Fitting a small helical binder to a YopX domain protein

How do you get a small protein to hold on to a surface that is partly greasy and partly polar? Our site, on a bacterial YopX protein domain-containing protein, mixes tryptophans and branched hydrocarbon side chains with charged groups and exposed backbone. Covering the greasy parts is generally favorable, but any polar group that loses its water needs a new partner.

Here is the target sequence: MKSSRISFEVDVEQYEVGKNMEDGFELWSDVVTKGWIVTDFLVKITREDGSIVCPYIVHRRGRTFIGNGDYVITEADGSKHVCGADKVWNRYAKPDNA

And here is our starting design, a minibinder of 82 residues: SNYSRRELRFIIPRAIAIMLVDLLKKGVISQKEHNALMKELIKFGEGSMEALNKLIAVIRKYRGNFSKEEYDRLMRLYKEYQ

Backbone model:
């Protein structure tokens, strides 16, 4: 008898400010001085008070900051990941008419 | 002896951001001024040399608030990046 693995749908959505897709924000000045990463490609949001923040996703291994054009992948169990536009359609089925 | 351009794109904004945070903590610049300068740093990240020149001009204005080593290091990195 042969069987197949159960498949689960994932939510694949390009990051947009204001859609409540992120798990948190950090001051960009903190990211650039302490984060030990290149910040040029990160999404940067200017708040009304003039402060600049970088959105991130929390996962088991820590935080991943969201880059320009990145996709947020939400698994069936609600866990989230960040995937670059250059890799997202290699890993997930592209939606119809997308 | 020299950094690659990609390395300088990490090193220069980090050095500038540290120095600007220091000015803010010392009360040399206001929070409003700090926010505006961080916006210029975003423009540098997007490729603007004009933004870098403006940031360097601000650092020069406040050169007395930095150690000679810190200031000279940034000026050398700036010269190399041009």

Every structure and binding outcome we will discuss is a prediction from computed complexes of the two proteins, with nothing measured. At the start, the binder's first helix lies against the target between V32 and D40, while its second helix meets target W28, S29, K44, D49, G50 and I52. Each variant makes one mutation in the running best and is compared with it.

When you put R14Y into the binder's first helix, predicted affinity falls sharply. The arginine hydrogen-bonds to the backbone of target T33, and with tyrosine there is no reliable bound arrangement. A rigid ring probably cannot deliver a donor to the same spot.

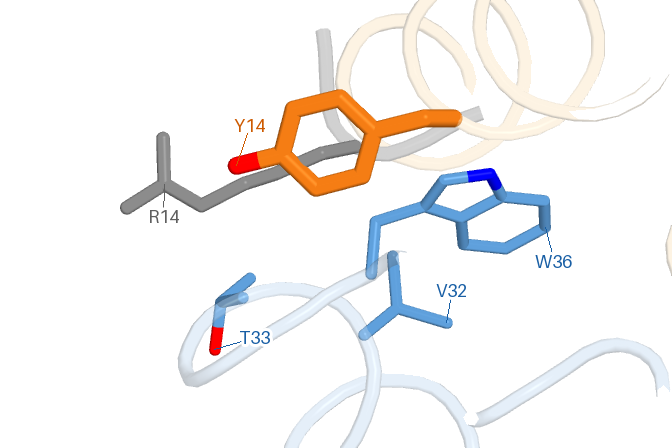
R14Y is shown with the old side chain in gray, the new one in orange, and target V32, T33 and W36 in blue. Each close-up shows one of several predicted models, with close polar atoms joined by dashes; the description keeps to bonds found in a majority of the models.

If we apply R14N instead, binding is expected to go down a long way. Asparagine can donate hydrogen bonds, but it may be too short to reach the backbone of target T33. The modelled complex is too uncertain to check that idea.

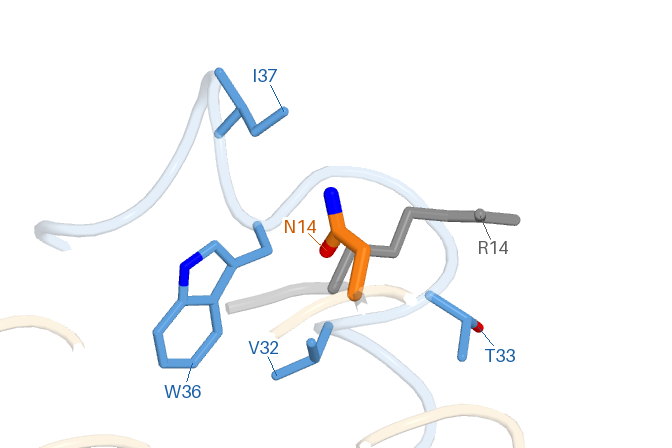
R14N is shown with target V32, T33, W36 and I37.

For I42K, in the second helix, the computed verdict is strongly destabilizing for binding. The isoleucine rests against target W28, K44 and I52, whereas the lysine variant finds no convincing placement. A likely reason is that it brings a positive charge into a greasy patch, beside the target's own lysine.

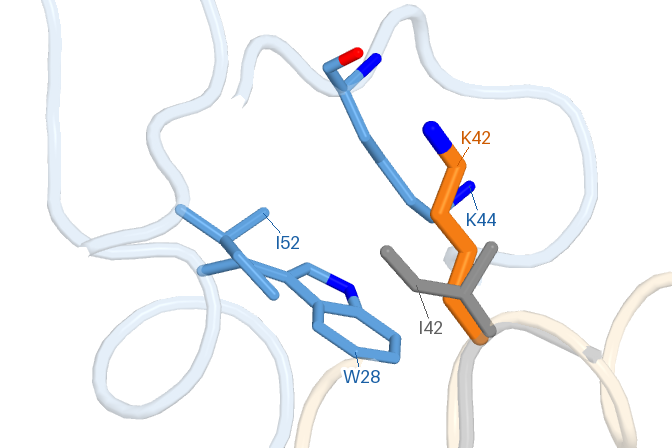
The I42K variant is laid onto the earlier design's pose, with target W28, K44 and I52.

Following M38V, also in the second helix, the binder is predicted to hold the target less tightly. Methionine lies against target W28 and S29; valine keeps W28 but trades S29 for I52. Elsewhere, binder R14 picks up target V32 and binder N35 picks up target S51, but the salt bridge from binder R9 to target D40 disappears. The shorter, branched side chain seems to shift how the binder sits.

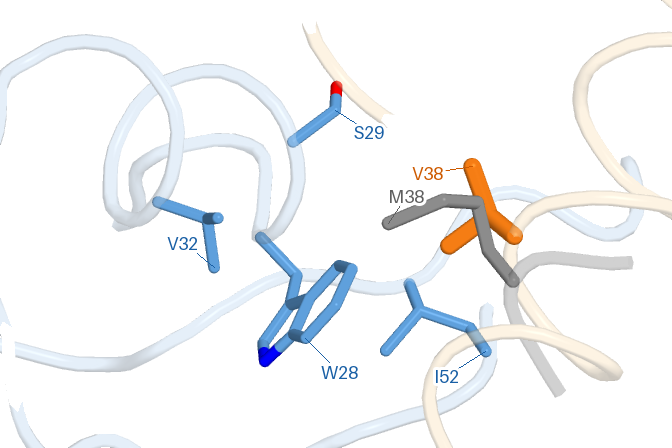
M38V is shown with target W28, S29, V32 and I52.

The R9H variant's predicted affinity decreases. This is the first-helix arginine that pairs with target D40, and histidine only grazes that aspartate. Being shorter and mostly uncharged at neutral pH, it is presumably a poor substitute in a salt bridge.

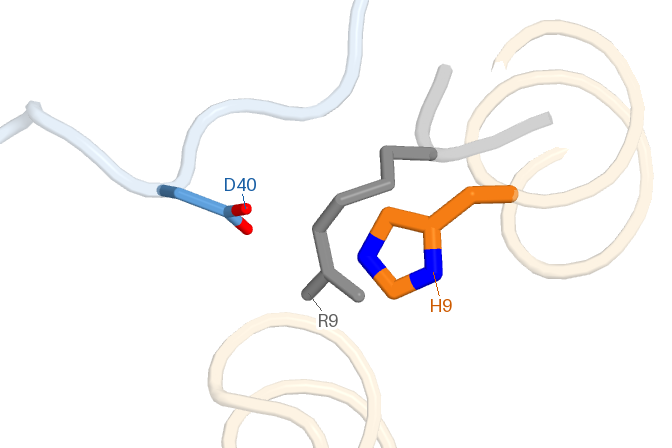
R9H is shown with target D40.

When you put R9P into the binder, modelled affinity falls. Proline gives up the salt bridge to target D40 and makes no lasting contact in its place. It can also disturb a helix, although the lost charge pair may be explanation enough.

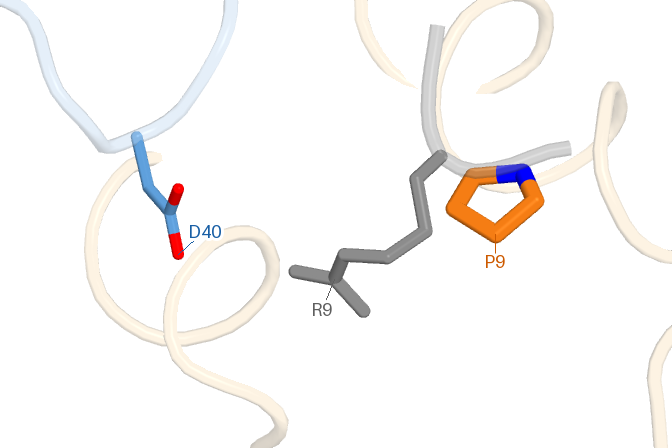
R9P is shown with target D40.

If we apply F10A to the first helix, predicted binding goes up. Phenylalanine touches target I37 and V38; alanine keeps both and adds W36, and binder Y3 and I11 now reach that tryptophan too. How can a smaller residue touch more? Perhaps removing the ring lets the helix settle closer to the target's loop. This variant becomes the running best.

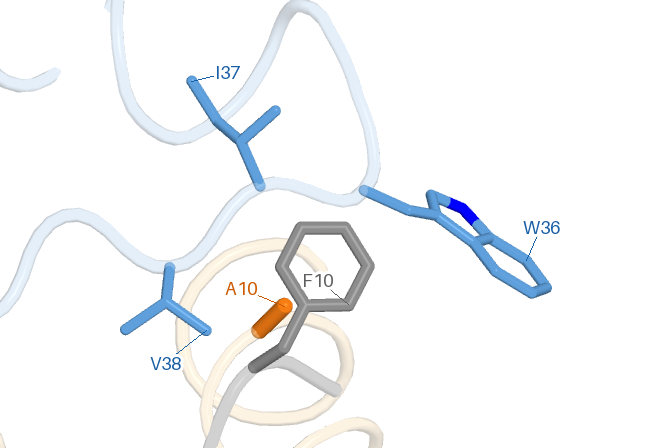
F10A is shown with target W36, I37 and V38.

For E46Q, in the second helix, the computed verdict is roughly neutral. Neither glutamate nor glutamine stays in contact with the target, so removing the charge plausibly matters little. We keep the glutamate.

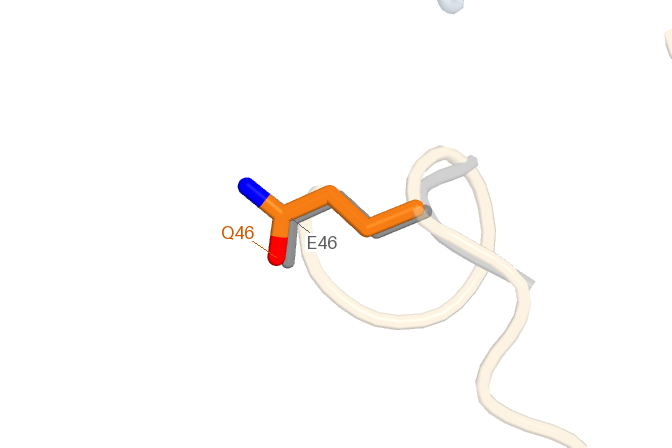
E46Q is shown with no target residue close enough to be drawn.

Following V21T, in the first helix, the binder is expected to bind more tightly. Valine has no persistent partner on the target, while threonine just brushes target S29. Swapping a methyl for a hydroxyl may suit the neighborhood of a serine, but so faint a contact does not really explain the gain. We carry V21T forward along with F10A.

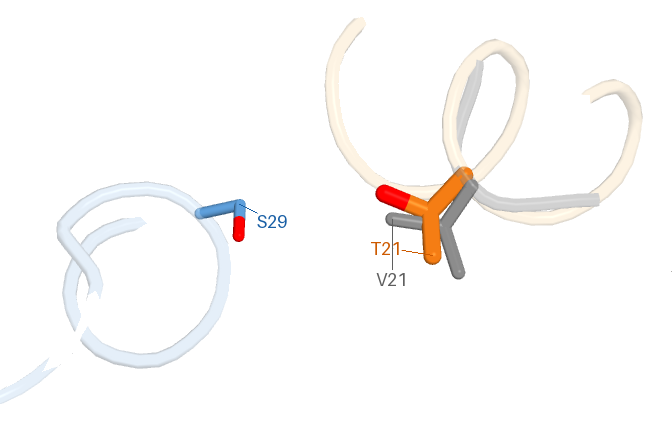
V21T is shown with target S29.

The K39T variant's predicted affinity is about unchanged. In the running best, this second-helix lysine only skims target T46 and I52, and threonine skims just I52. Binder R14 also loses a contact with target W36, apparently at little cost. The lysine stays.

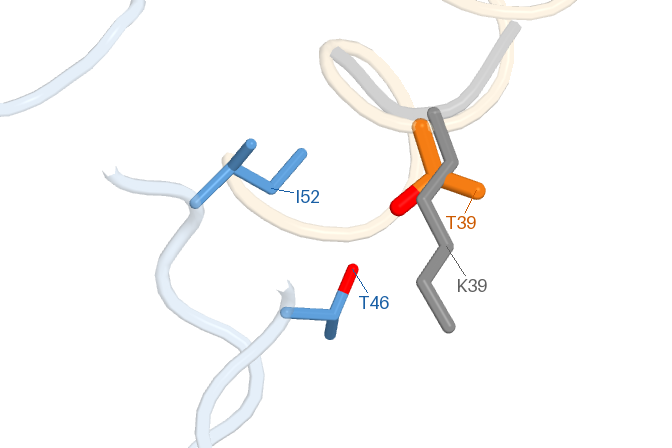
K39T is shown with target T46 and I52.

When you put P13F into the first helix, predicted affinity drops steeply. Proline makes only glancing contact with target V32, yet with phenylalanine the complex has no dependable geometry. You might expect a helix to welcome losing a proline. Here the large ring may not fit, or the proline may shape the helix in a useful way; the contacts cannot tell us which.

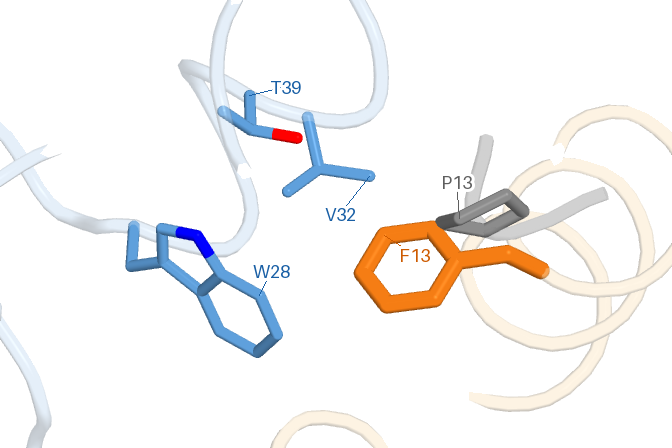
P13F is shown with target W28, V32 and T39.

If we apply R9K, computed binding goes down by a large margin. Lysine keeps the salt bridge to target D40, but binder A10 loses target W36 and I37, and binder R14 loses target G35. So charge alone appears insufficient. Arginine's longer reach and flat, forked end may make the bridge in a geometry that leaves its neighbors seated on the loop.

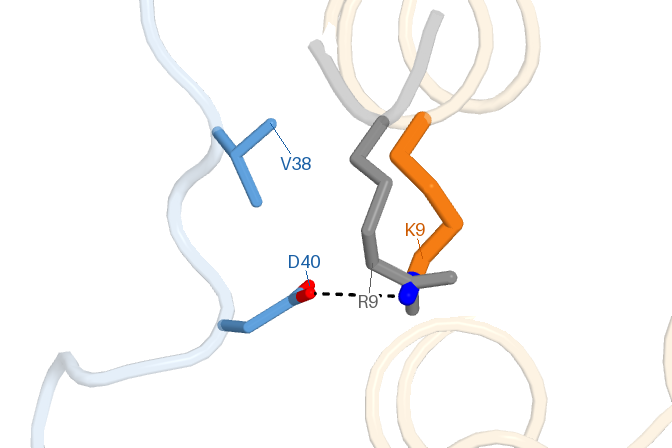
R9K is shown with target V38 and D40.

For R14M, the predicted verdict is strongly destabilizing for binding. In the running best, arginine hydrogen-bonds to the backbone of target T33 and lies against T33, G35 and W36. Methionine still touches T33 and W36 but loses G35 and the hydrogen bond, and binder Y3 and A10 come away from target W36. Taken with tyrosine and asparagine, this suggests that the position needs a long, flexible side chain with a donor at its tip.

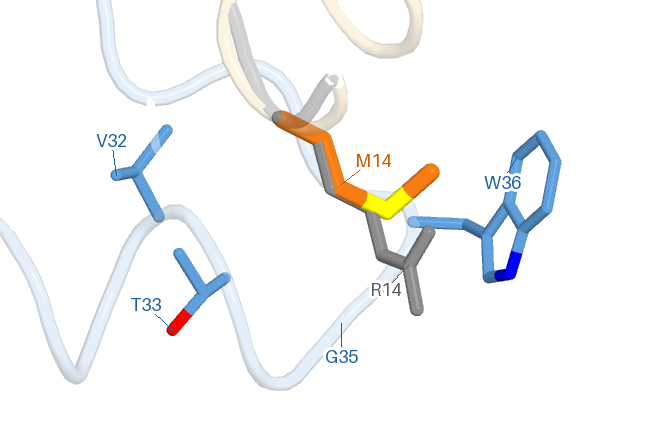
R14M is shown with target V32, T33, G35 and W36.

Following I42W, the binder is predicted to grip the target more tightly. Tryptophan has the same partners as isoleucine, namely target W28, K44 and I52. Its broad ring probably covers them more fully, and without the charge that lysine brings to this position. I42W joins the running best.

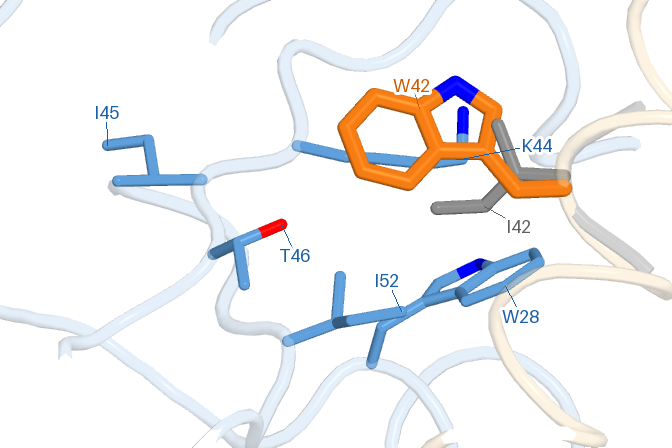
I42W is shown with target W28, K44, I45, T46 and I52.

The A10F variant, which restores the original phenylalanine, has decreased affinity in the prediction. Like alanine, the ring touches target W36, I37 and V38. However, binder I11 loses W36, while binder R14 and A17 gain target V32. That fits the idea that bulk here nudges the helix into a less favorable seat, and we keep the alanine.

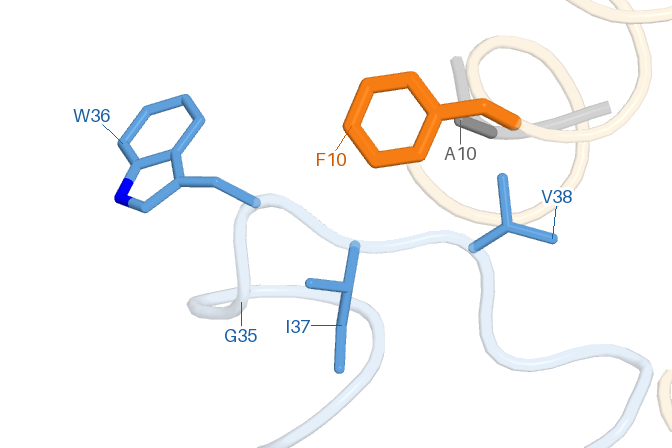
A10F is shown with target G35, W36, I37 and V38.

When you put M38G into the binder, predicted affinity falls heavily. Glycine has no side chain to replace methionine's contacts with target W28 and S29, and no trustworthy bound structure emerges. As with valine, lost reach is a likely cause, and glycine may loosen the second helix as well.

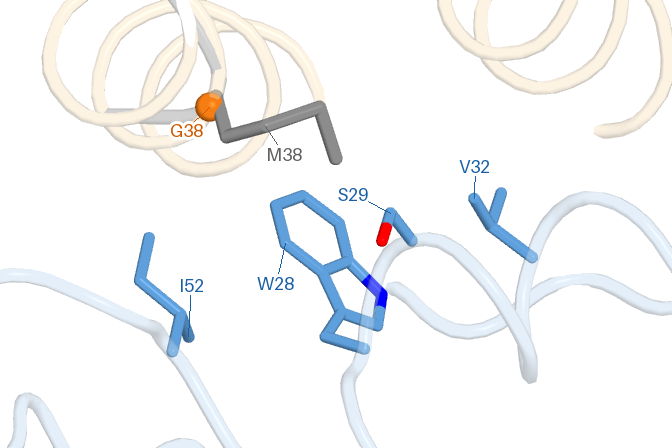
The M38G variant is laid onto the earlier design's pose, with target W28, S29, V32 and I52.

The best design overall therefore carries F10A, V21T and I42W. It is predicted to bind far better than the start, and its interface is modelled with confidence.

Here is its sequence: SNYSRRELRAIIPRAIAIMLTDLLKKGVISQKEHNALMKELWKFGEGSMEALNKLIAVIRKYRGNFSKEEYDRLMRLYKEYQ

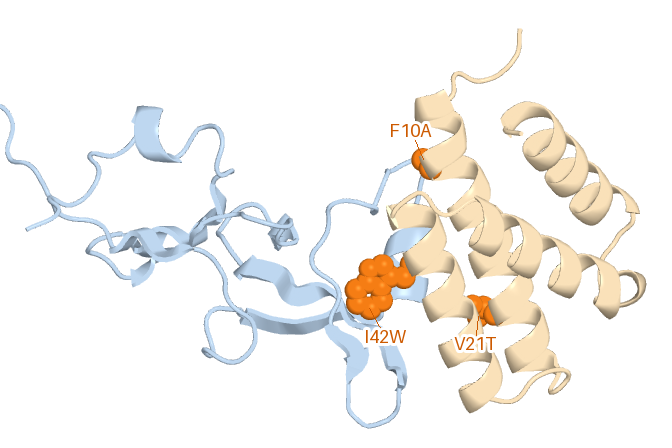
The whole final complex is shown with the target in pale blue, the binder in pale orange, and the side chains that differ from the start as orange spheres.

So what does this target want from a binder? On the first helix, the predictions favor arginine at position 9, paired with target D40, and arginine at 14, bonded to the backbone of target T33. They prefer a small alanine to phenylalanine at 10, against target W36, I37 and V38, with binder Y3 and I11 also gathered around W36. Threonine is preferred to valine at 21, for reasons that remain unclear.

On the second helix, they favor large hydrophobic side chains around target W28: methionine at 38 and tryptophan at 42, the latter also covering target K44 and I52. Binder I18, N35 and L41 contact the target too, but are untested, while positions 39 and 46 each tolerate the one substitution tried.

The changes to avoid, by these predictions, are replacing either arginine (even with lysine at 9), putting a bulky ring at 10 or 13, shortening the side chain at 38, and placing a positive charge at 42.